The target is a DUF1876 family protein from Nocardioidaceae.

Target sequence: MSVTSVNSRHARLDVQLDGIRISRSPSDAARRDTEPVELVAWDDVTGASVERTAKGRAVVRIGVRGVQAPADHRDDRYAVKAGSDQTDDADVVAALVNDEVATRNRWRDLAGRDPSSADDVPAGI

Starting nanobody, numbered sequentially rather than by an antibody scheme: QVQLQESGGGLVQAGGSLRLSCAVSGIIFSRISGYWYRQAPGKQRELVAIIAISGDTNYADSAKGRFTISRDNTKNTVYLQMDNLKPEDTAVYYCNALFLLRDYWGQGTQVTVSS

In silico complex, binder last:
Amino acid sequence: MSVTSVNSRHARLDVQLDGIRISRSPSDAARRDTEPVELVAWDDVTGASVERTAKGRAVVRIGVRGVQAPADHRDDRYAVKAGSDQTDDADVVAALVNDEVATRNRWRDLAGRDPSSADDVPAGI
Amino acid sequence: QVQLQESGGGLVQAGGSLRLSCAVSGIIFSRISGYWYRQAPGKQRELVAIIAISGDTNYADSAKGRFTISRDNTKNTVYLQMDNLKPEDTAVYYCNALFLLRDYWGQGTQVTVSS
């Protein structure tokens, strides 16, 4: 029941305590102009969505603060296509990301009532 | 079926203490953050305390220094220790968990603090 990752031949997305780790083959990373391994810290994550390809595969797309997502997921450095056997897993992974974002928003609402406490959001929430 | 069951409320004198418990079943407890809310008569429900999956905690200003949220992953239970209680703490206290974009709520437990 602990589904925390999706992967395809060229890429993997892992939900971790400190953020979201995206790992890609060297060719896929080069095409998307990113490092082969990138950690997106939770403070930078705005949410997740799942889109379907024409062939019915699920693609998890991570929203990142200050970054406009490309229209085509194949150009998105924060998109990972799930294996054909992971269509349901993709929905669970996206929901886990969105749960964490929601928790961090509630945390900030408590701290944000005093501006000096807004920076106290702990890593890995 | 996800269930949250609160216990530990009651009547207590000002300055006293209570410990609320919230037993959680039907979800993977290690994957949720725990929350306590309260609602006093005629007021909106307000967030009181959060405990993250990591065990880190945060509190509303009205609770800081007096209330302690904790969790026991072996008992699938979230706690709220309330010390130095004041009449303005009188409210129904609700346990809440967020899991897979859904909020689950307990039925609430009444806390009444007499002067």
């Amino acid at each position: 029941m602990s589904v925390t990752s999706v992967n395809s031949r060229h890429a993997r997305l892992d939900v971790q305590l400190d953020g979201i780790r995206i790992s890609r083959s060297p060719s896929d990373a080069a095409r998307r102009d990113t490092e082969p391994v990138e950690l997106v810290a939770w403070d930078d994550v705005t949410g997740a969505s799942v889109e379907r390809t024409a062939k019915g595969r699920a693609v998890v797309r991570i929203g990142v603060r200050g970054v406009q997502a490309p229209a085509d997921h194949r150009d998105d450095r924060y998109a990972v296509k799930a294996g054909s056997d992971q269509t349901d897993d993709a929905d669970v992974v996206a929901a886990l990301v969105n749960d964490e974002v929601a928790t961090r928003n509630r945390w900030r609402d408590l701290a944000g009532r005093d501006p000096s406490s807004a920076d106290d959001v702990p890593a890995g929430i | 079926q996800v269930q949250l069951q609160e216990s530990g409320g009651g009547l207590v004198q000002a300055g006293g203490s209570l410990r609320l418990s919230c037993a959680v079943s039907g979800i993977i407890f290690s994957r949720i953050s725990g929350y306590w809310y309260r609602q006093a008569p005629g007021k909106q429900r307000e967030l009181v305390a959060i405990i993250a999956i990591s065990g880190d905690t945060n509190y509303a200003d009205s609770a800081k220094g007096r209330f302690t949220i904790s969790r026991d992953n072996t008992k699938n239970t979230v706690y709220l220790q309330m010390d130095n209680l004041k009449p303005e703490d009188t409210a129904v206290y609700y346990c809440n968990a967020l899991f897979l974009l859904r909020d689950y709520w307990g039925q609430g437990t009444q806390v009444t603090v007499s002067s």

All the structures and outcomes here are computed predictions, and none has been measured in an experiment.

## Variant 1: R31L and N58V

Together, R31L in the binder's CDR1 and N58V in CDR2 are predicted to be neutral. The new leucine packs against target L96, which the arginine only grazes. The valine still rests on target W107, but gives up the asparagine's hydrogen bond to that residue's backbone and its contact with target L110. A gain may be cancelling a loss, and the starting nanobody remains the working design.

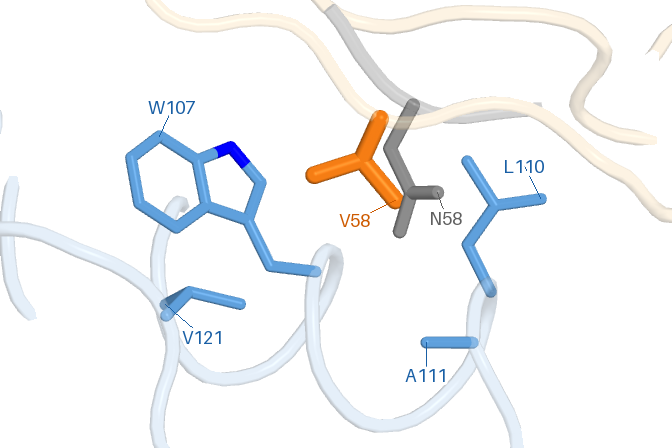
N58V near target W107 and L110, with the old side chain gray, the new one orange and target residues blue. The close-ups each come from a single predicted structure, whose polar contacts are dashed; only those that persist from model to model count as bonds in the text.

## Variant 2: Y59F and L101W

Y59F with L101W is predicted to be harmful, so neither is kept. Binder position 59 in CDR2 only brushes target L110 with either ring. In CDR3, tryptophan preserves the leucine's packing against target N98 and backbone hydrogen bond to target D99, but loses target A95 as the pose shifts. The larger ring may fit this stretch of helix poorly.

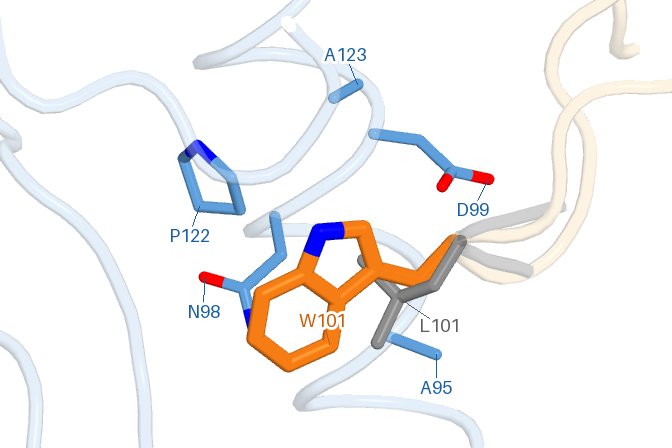
L101W beside target A95, N98 and D99.

## Variant 3: I50D and L101N

The prediction for I50D plus L101N is strongly deleterious. In the working design, I50 in CDR2 nestles against target R106, W107 and L110, while binder L101 covers target A95 and N98. The variant has no reliable pose, plausibly because polar groups are costly to bury where hydrocarbon sat.

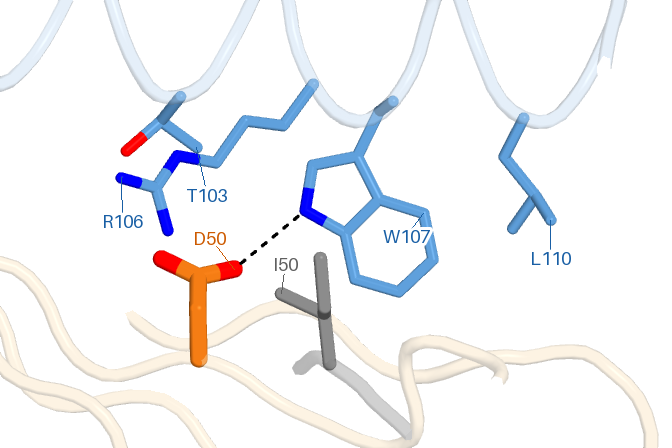
I50D among target R106, W107 and L110.

## Variant 4: T57W and D103Q

Combining T57W and D103Q is predicted to be very harmful. Binder T57 hardly reaches target W107, but D103 in CDR3 forms a salt bridge with target R106 that uncharged glutamine cannot reproduce. The lost charge, the added tryptophan bulk or both could explain why no convincing complex emerges.

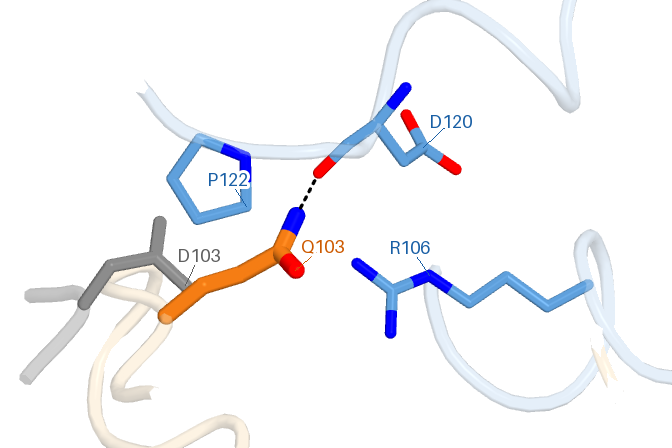
D103Q with target R106, D120 and P122.

## Variant 5: L98Y and L101G

L98Y and L101G, both in CDR3, are predicted to be highly deleterious, leaving the binder's placement uncertain. Binder L98 normally lies against target D99, where tyrosine may be too large. Glycine removes the side chain that meets target A95 and N98, and may also loosen the loop.

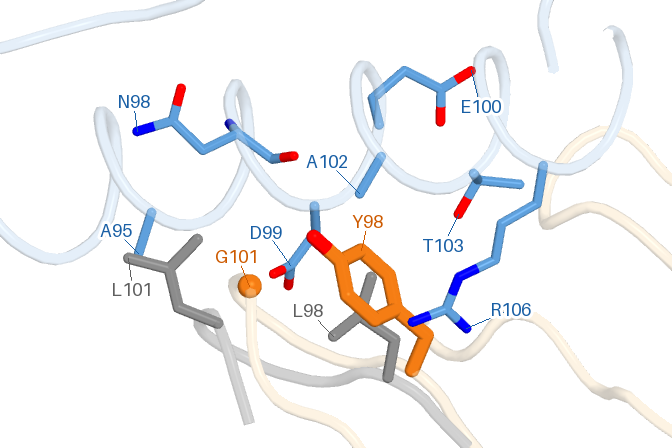
L98Y and L101G laid onto the working design's pose, near target A95, N98 and D99.

## Variant 6: L98K and F99V

A large harmful effect is predicted for L98K with F99V. Binder L98 packs against target D99, while binder F99 only skims it. Lysine might seem a natural partner for that aspartate, but there is no trustworthy pose to support a salt bridge. The original residues may help shape CDR3.

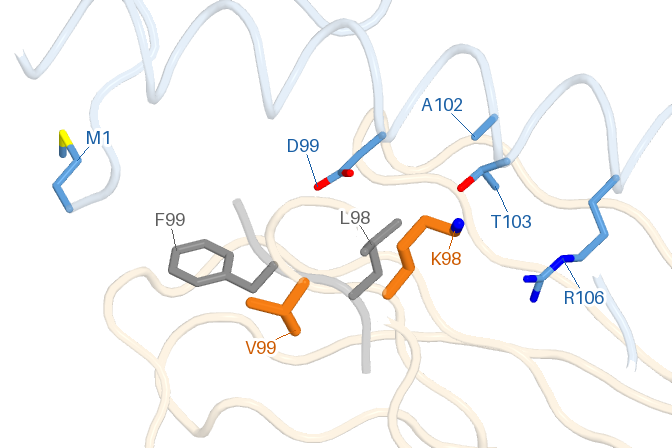
L98K and F99V around target D99, A102 and T103.

## Variant 7: Y35W and L101R

Y35W paired with L101R is predicted to be severely deleterious. Y35 in CDR1 hydrogen-bonds to target T103 and leans on target R106. Tryptophan is bulkier and lacks its hydroxyl, while arginine puts a charge where the leucine met target A95. Either could be disruptive, but the pose is too uncertain to tell.

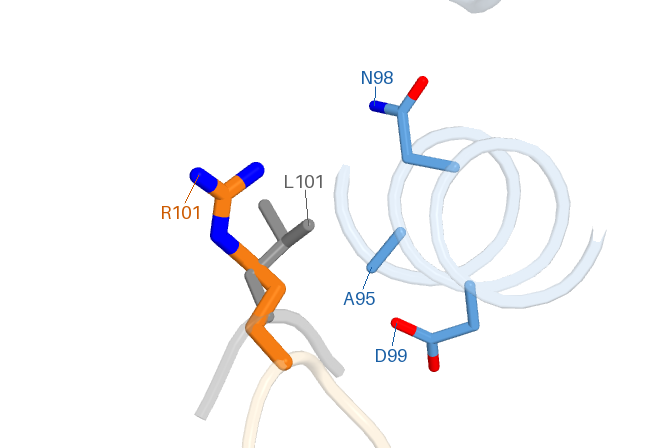
L101R next to target A95, N98 and D99.

## Variant 8: I53S and N58V

The CDR2 mutations I53S and N58V are predicted to be very harmful, with no dependable pose. Binder I53 only grazes target E100, and valine cannot make the asparagine's hydrogen bond to target W107. Since N58V is tolerated alongside R31L in variant 1, these contacts do not explain so large a drop.

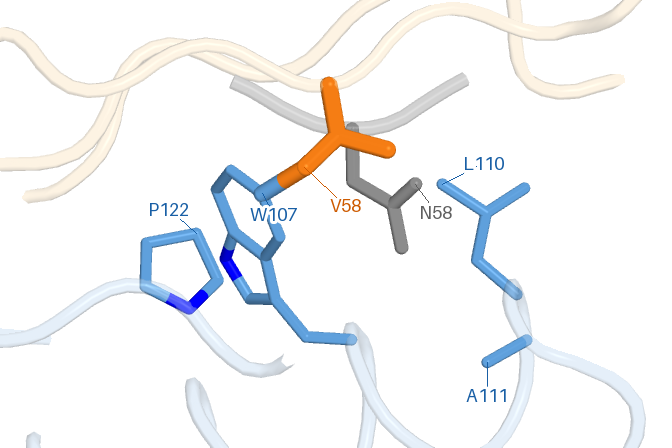
N58V with target W107, L110 and A111.

## Variant 9: Y35D and L98S

Y35D plus L98S is predicted to be strongly deleterious. Both shorten a side chain facing the target helix, removing the ring against target R106 and the leucine against target D99. The binder cannot be placed with confidence, perhaps because too much packing surface is gone.

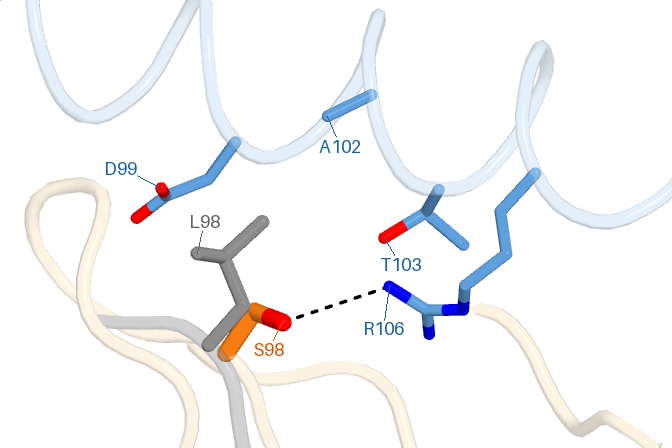
L98S near target D99, A102 and T103.

## Variant 10: Y35D and T57Y

With T57Y as its partner, Y35D is predicted to be harmful. The aspartate makes a salt bridge with target R106 in place of the original ring packing and hydrogen bond to target T103. Binder position 57 still scarcely meets target W107.

As the pose shifts, binder F29, R31 and I50 pick up target L96, L17 and T103 respectively, and binder N58 loses target L110. New contacts, even a salt bridge, need not add up to a better design.

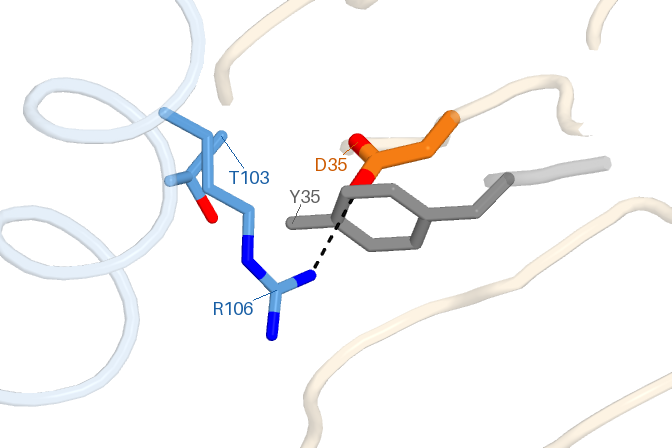
Y35D beside target T103 and R106.

## Variant 11: A52W and L100N

A52W and L100N are predicted to be harmless but bring no gain, so neither is carried forward. In CDR2, the alanine hardly reaches target W107, whereas tryptophan spreads across target E100, T103, R104 and W107. In CDR3, asparagine keeps the contact with target A95 and the backbone bond to target D99, but loses target L96.

The pose also moves: binder N58 trades its bond to the target W107 backbone for another to the same residue and leaves target L110, while binder L101 leaves target A95. These losses may offset the added packing.

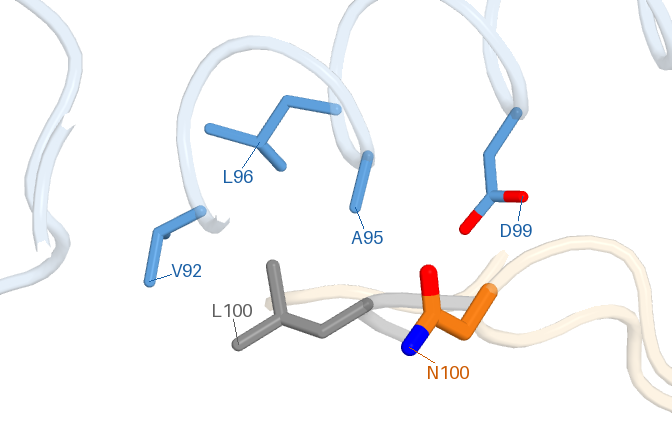
L100N with target A95, L96 and D99.

## Variant 12: D56K and N58L

D56K together with N58L is predicted to be highly deleterious. Both original CDR2 residues lie against target W107. The mutations reverse a charge there and remove the amide that bonds to its backbone, and either might account for the lack of a credible pose.

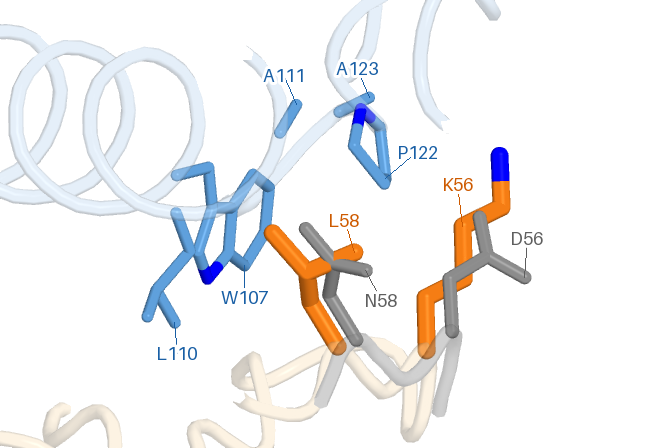
N58L and D56K around target W107 and L110.

## Variant 13: R31L and S33H

R31L with S33H is predicted to be beneficial, and this variant becomes the working design. The leucine again packs against target L96. Where the serine barely reaches target T103, histidine packs against target D99, E100 and T103 and hydrogen-bonds to E100 and T103.

A ring that both fills space and makes hydrogen bonds seems well suited to this polar patch. The comparison with variant 1 points toward S33H, but that variant also carries N58V, so neither CDR1 mutation is isolated.

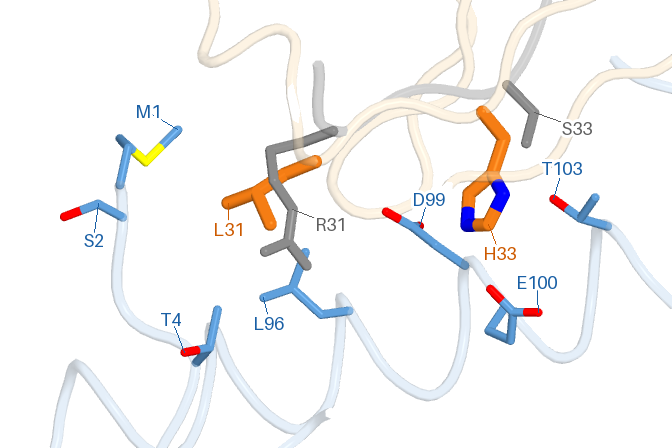
S33H and R31L with target L96, D99, E100 and T103.

## Variant 14: L98P and L101I

On the new working design, L98P and L101I are predicted to be very harmful. The leucines normally cover target A95, N98 and D99, and the variant has no reliable pose. Proline restricts the backbone and isoleucine branches close to it, so they may distort the CDR3 loop that hydrogen-bonds to target D99.

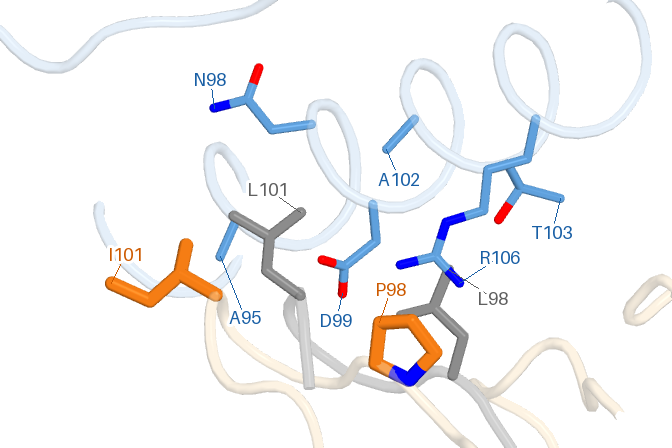
L101I and L98P near target A95, N98 and D99.

## Variant 15: Y35E and L98I

The predicted effect of Y35E with L98I is severely deleterious. In the working design, Y35 now packs against and hydrogen-bonds to target T103 and R106. Glutamate could in principle pair with that arginine but has no ring, and isoleucine changes the shape presented to target D99. The resulting complex is too uncertain to separate these effects.

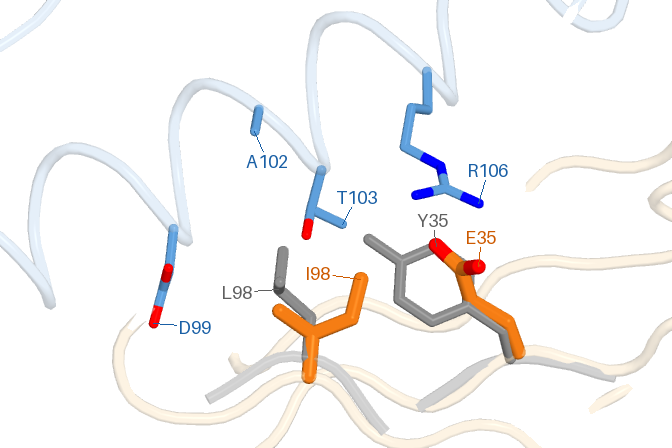
Y35E and L98I beside target D99, T103 and R106.

## Variant 16: L31I and Y35L

L31I and Y35L are predicted to be deleterious together. In a shifted pose, binder I31 meets target L17 instead of L96, while binder L35 loses the tyrosine's hydrogen bonds and only brushes target R106.

Elsewhere, binder D56 gains a salt bridge with target R104 and binder W105 meets target V121, but binder D103 comes close to the like-charged target D120. That repulsion and the lost CDR1 contacts may outweigh the gains.

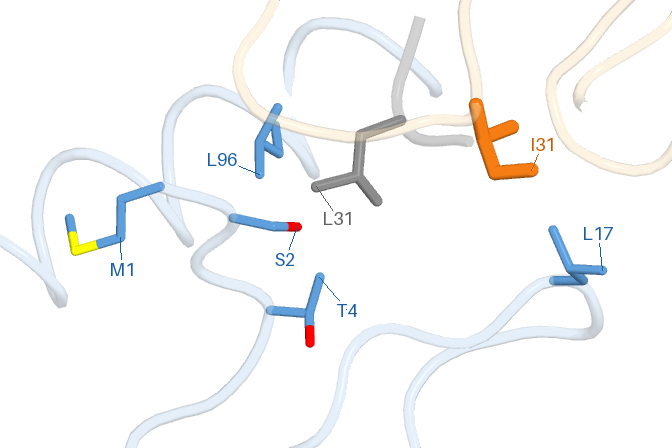
L31I with target L17 and L96.

## Variant 17: I53S and N58P

I53S plus N58P is predicted to be helpful, and both mutations join the working design. Binder position 53 stays peripheral, grazing target L17 and now E100 as well. Proline keeps the asparagine's packing against target W107 and L110, without the hydrogen bond to the W107 backbone.

The contacts alone do not explain the gain, though proline may stiffen CDR2 in a useful shape. I53S also appears in variant 8, so the different outcome presumably reflects its partner at position 58, the altered CDR1 or both.

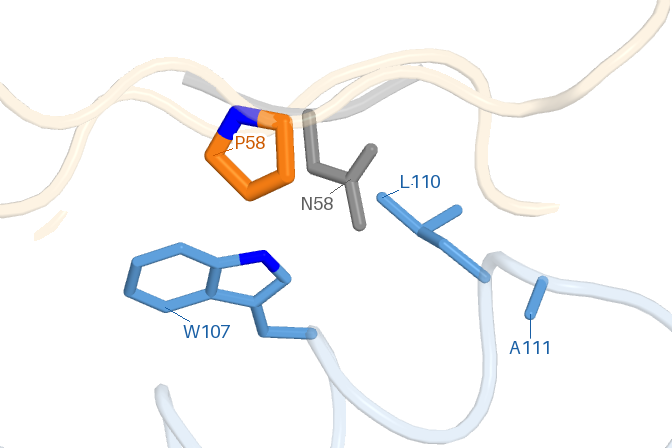
N58P beside target W107, L110 and A111.

## Variant 18: L100R and L101G

L100R with L101G is predicted to be strongly harmful and is not kept. The pose shifts, yet both positions retain their backbone hydrogen bonds to target D99. Arginine keeps target A95 but loses L96, and glycine loses target A95 and N98. Binder L31 gains a contact with target S2. Backbone bonds appear insufficient here without the leucines' packing around them.

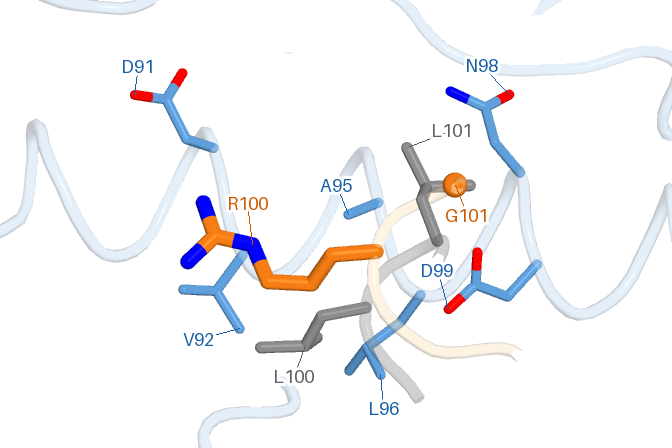
L100R and L101G near target A95, L96, N98 and D99.

## What this target wants

The best design overall is variant 17, which carries R31L, S33H, I53S and N58P. It is predicted to be far better than the starting nanobody, although confidence in its modelled interface is only moderate.

Final sequence: QVQLQESGGGLVQAGGSLRLSCAVSGIIFSLIHGYWYRQAPGKQRELVAIIASSGDTPYADSAKGRFTISRDNTKNTVYLQMDNLKPEDTAVYYCNALFLLRDYWGQGTQVTVSS

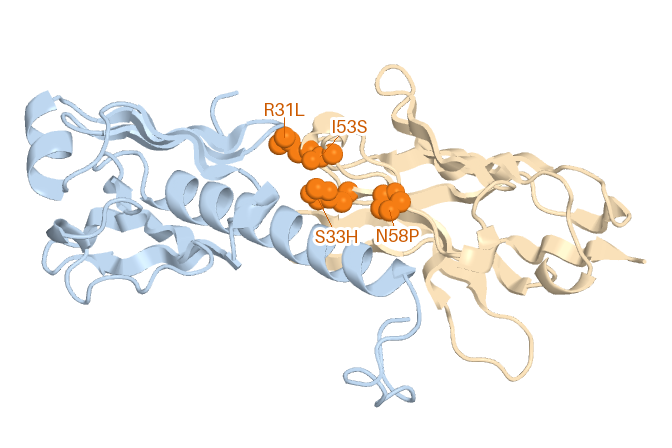
The final complex, with the target pale blue, the binder pale orange and side chains that differ from the start as orange spheres.

The predictions favor a binder that follows the changing chemistry of the target's helical surface from A95 to L110. At one end, they favor leucines at binder positions 31, 98, 100 and 101, covering target A95, L96, N98 and D99 while the CDR3 backbone hydrogen-bonds to D99.

In the middle, they favor rings that can hydrogen-bond: binder H33 at target T103, and binder Y35 at target T103 and R106. Binder D103 supplies an opposite charge for that arginine. At the other end, binder L47, I50, D56 and P58 give target W107 and L110 a mostly nonpolar surface to rest on.

The predictions argue against replacing binder Y35, L98 or L101, putting a negative charge at position 50, or removing the one at position 103. Every variant that does so fares worse, though the mutations come in pairs and individual blame is uncertain. The favored route keeps those residues and adjusts the CDR1 and CDR2 positions around them.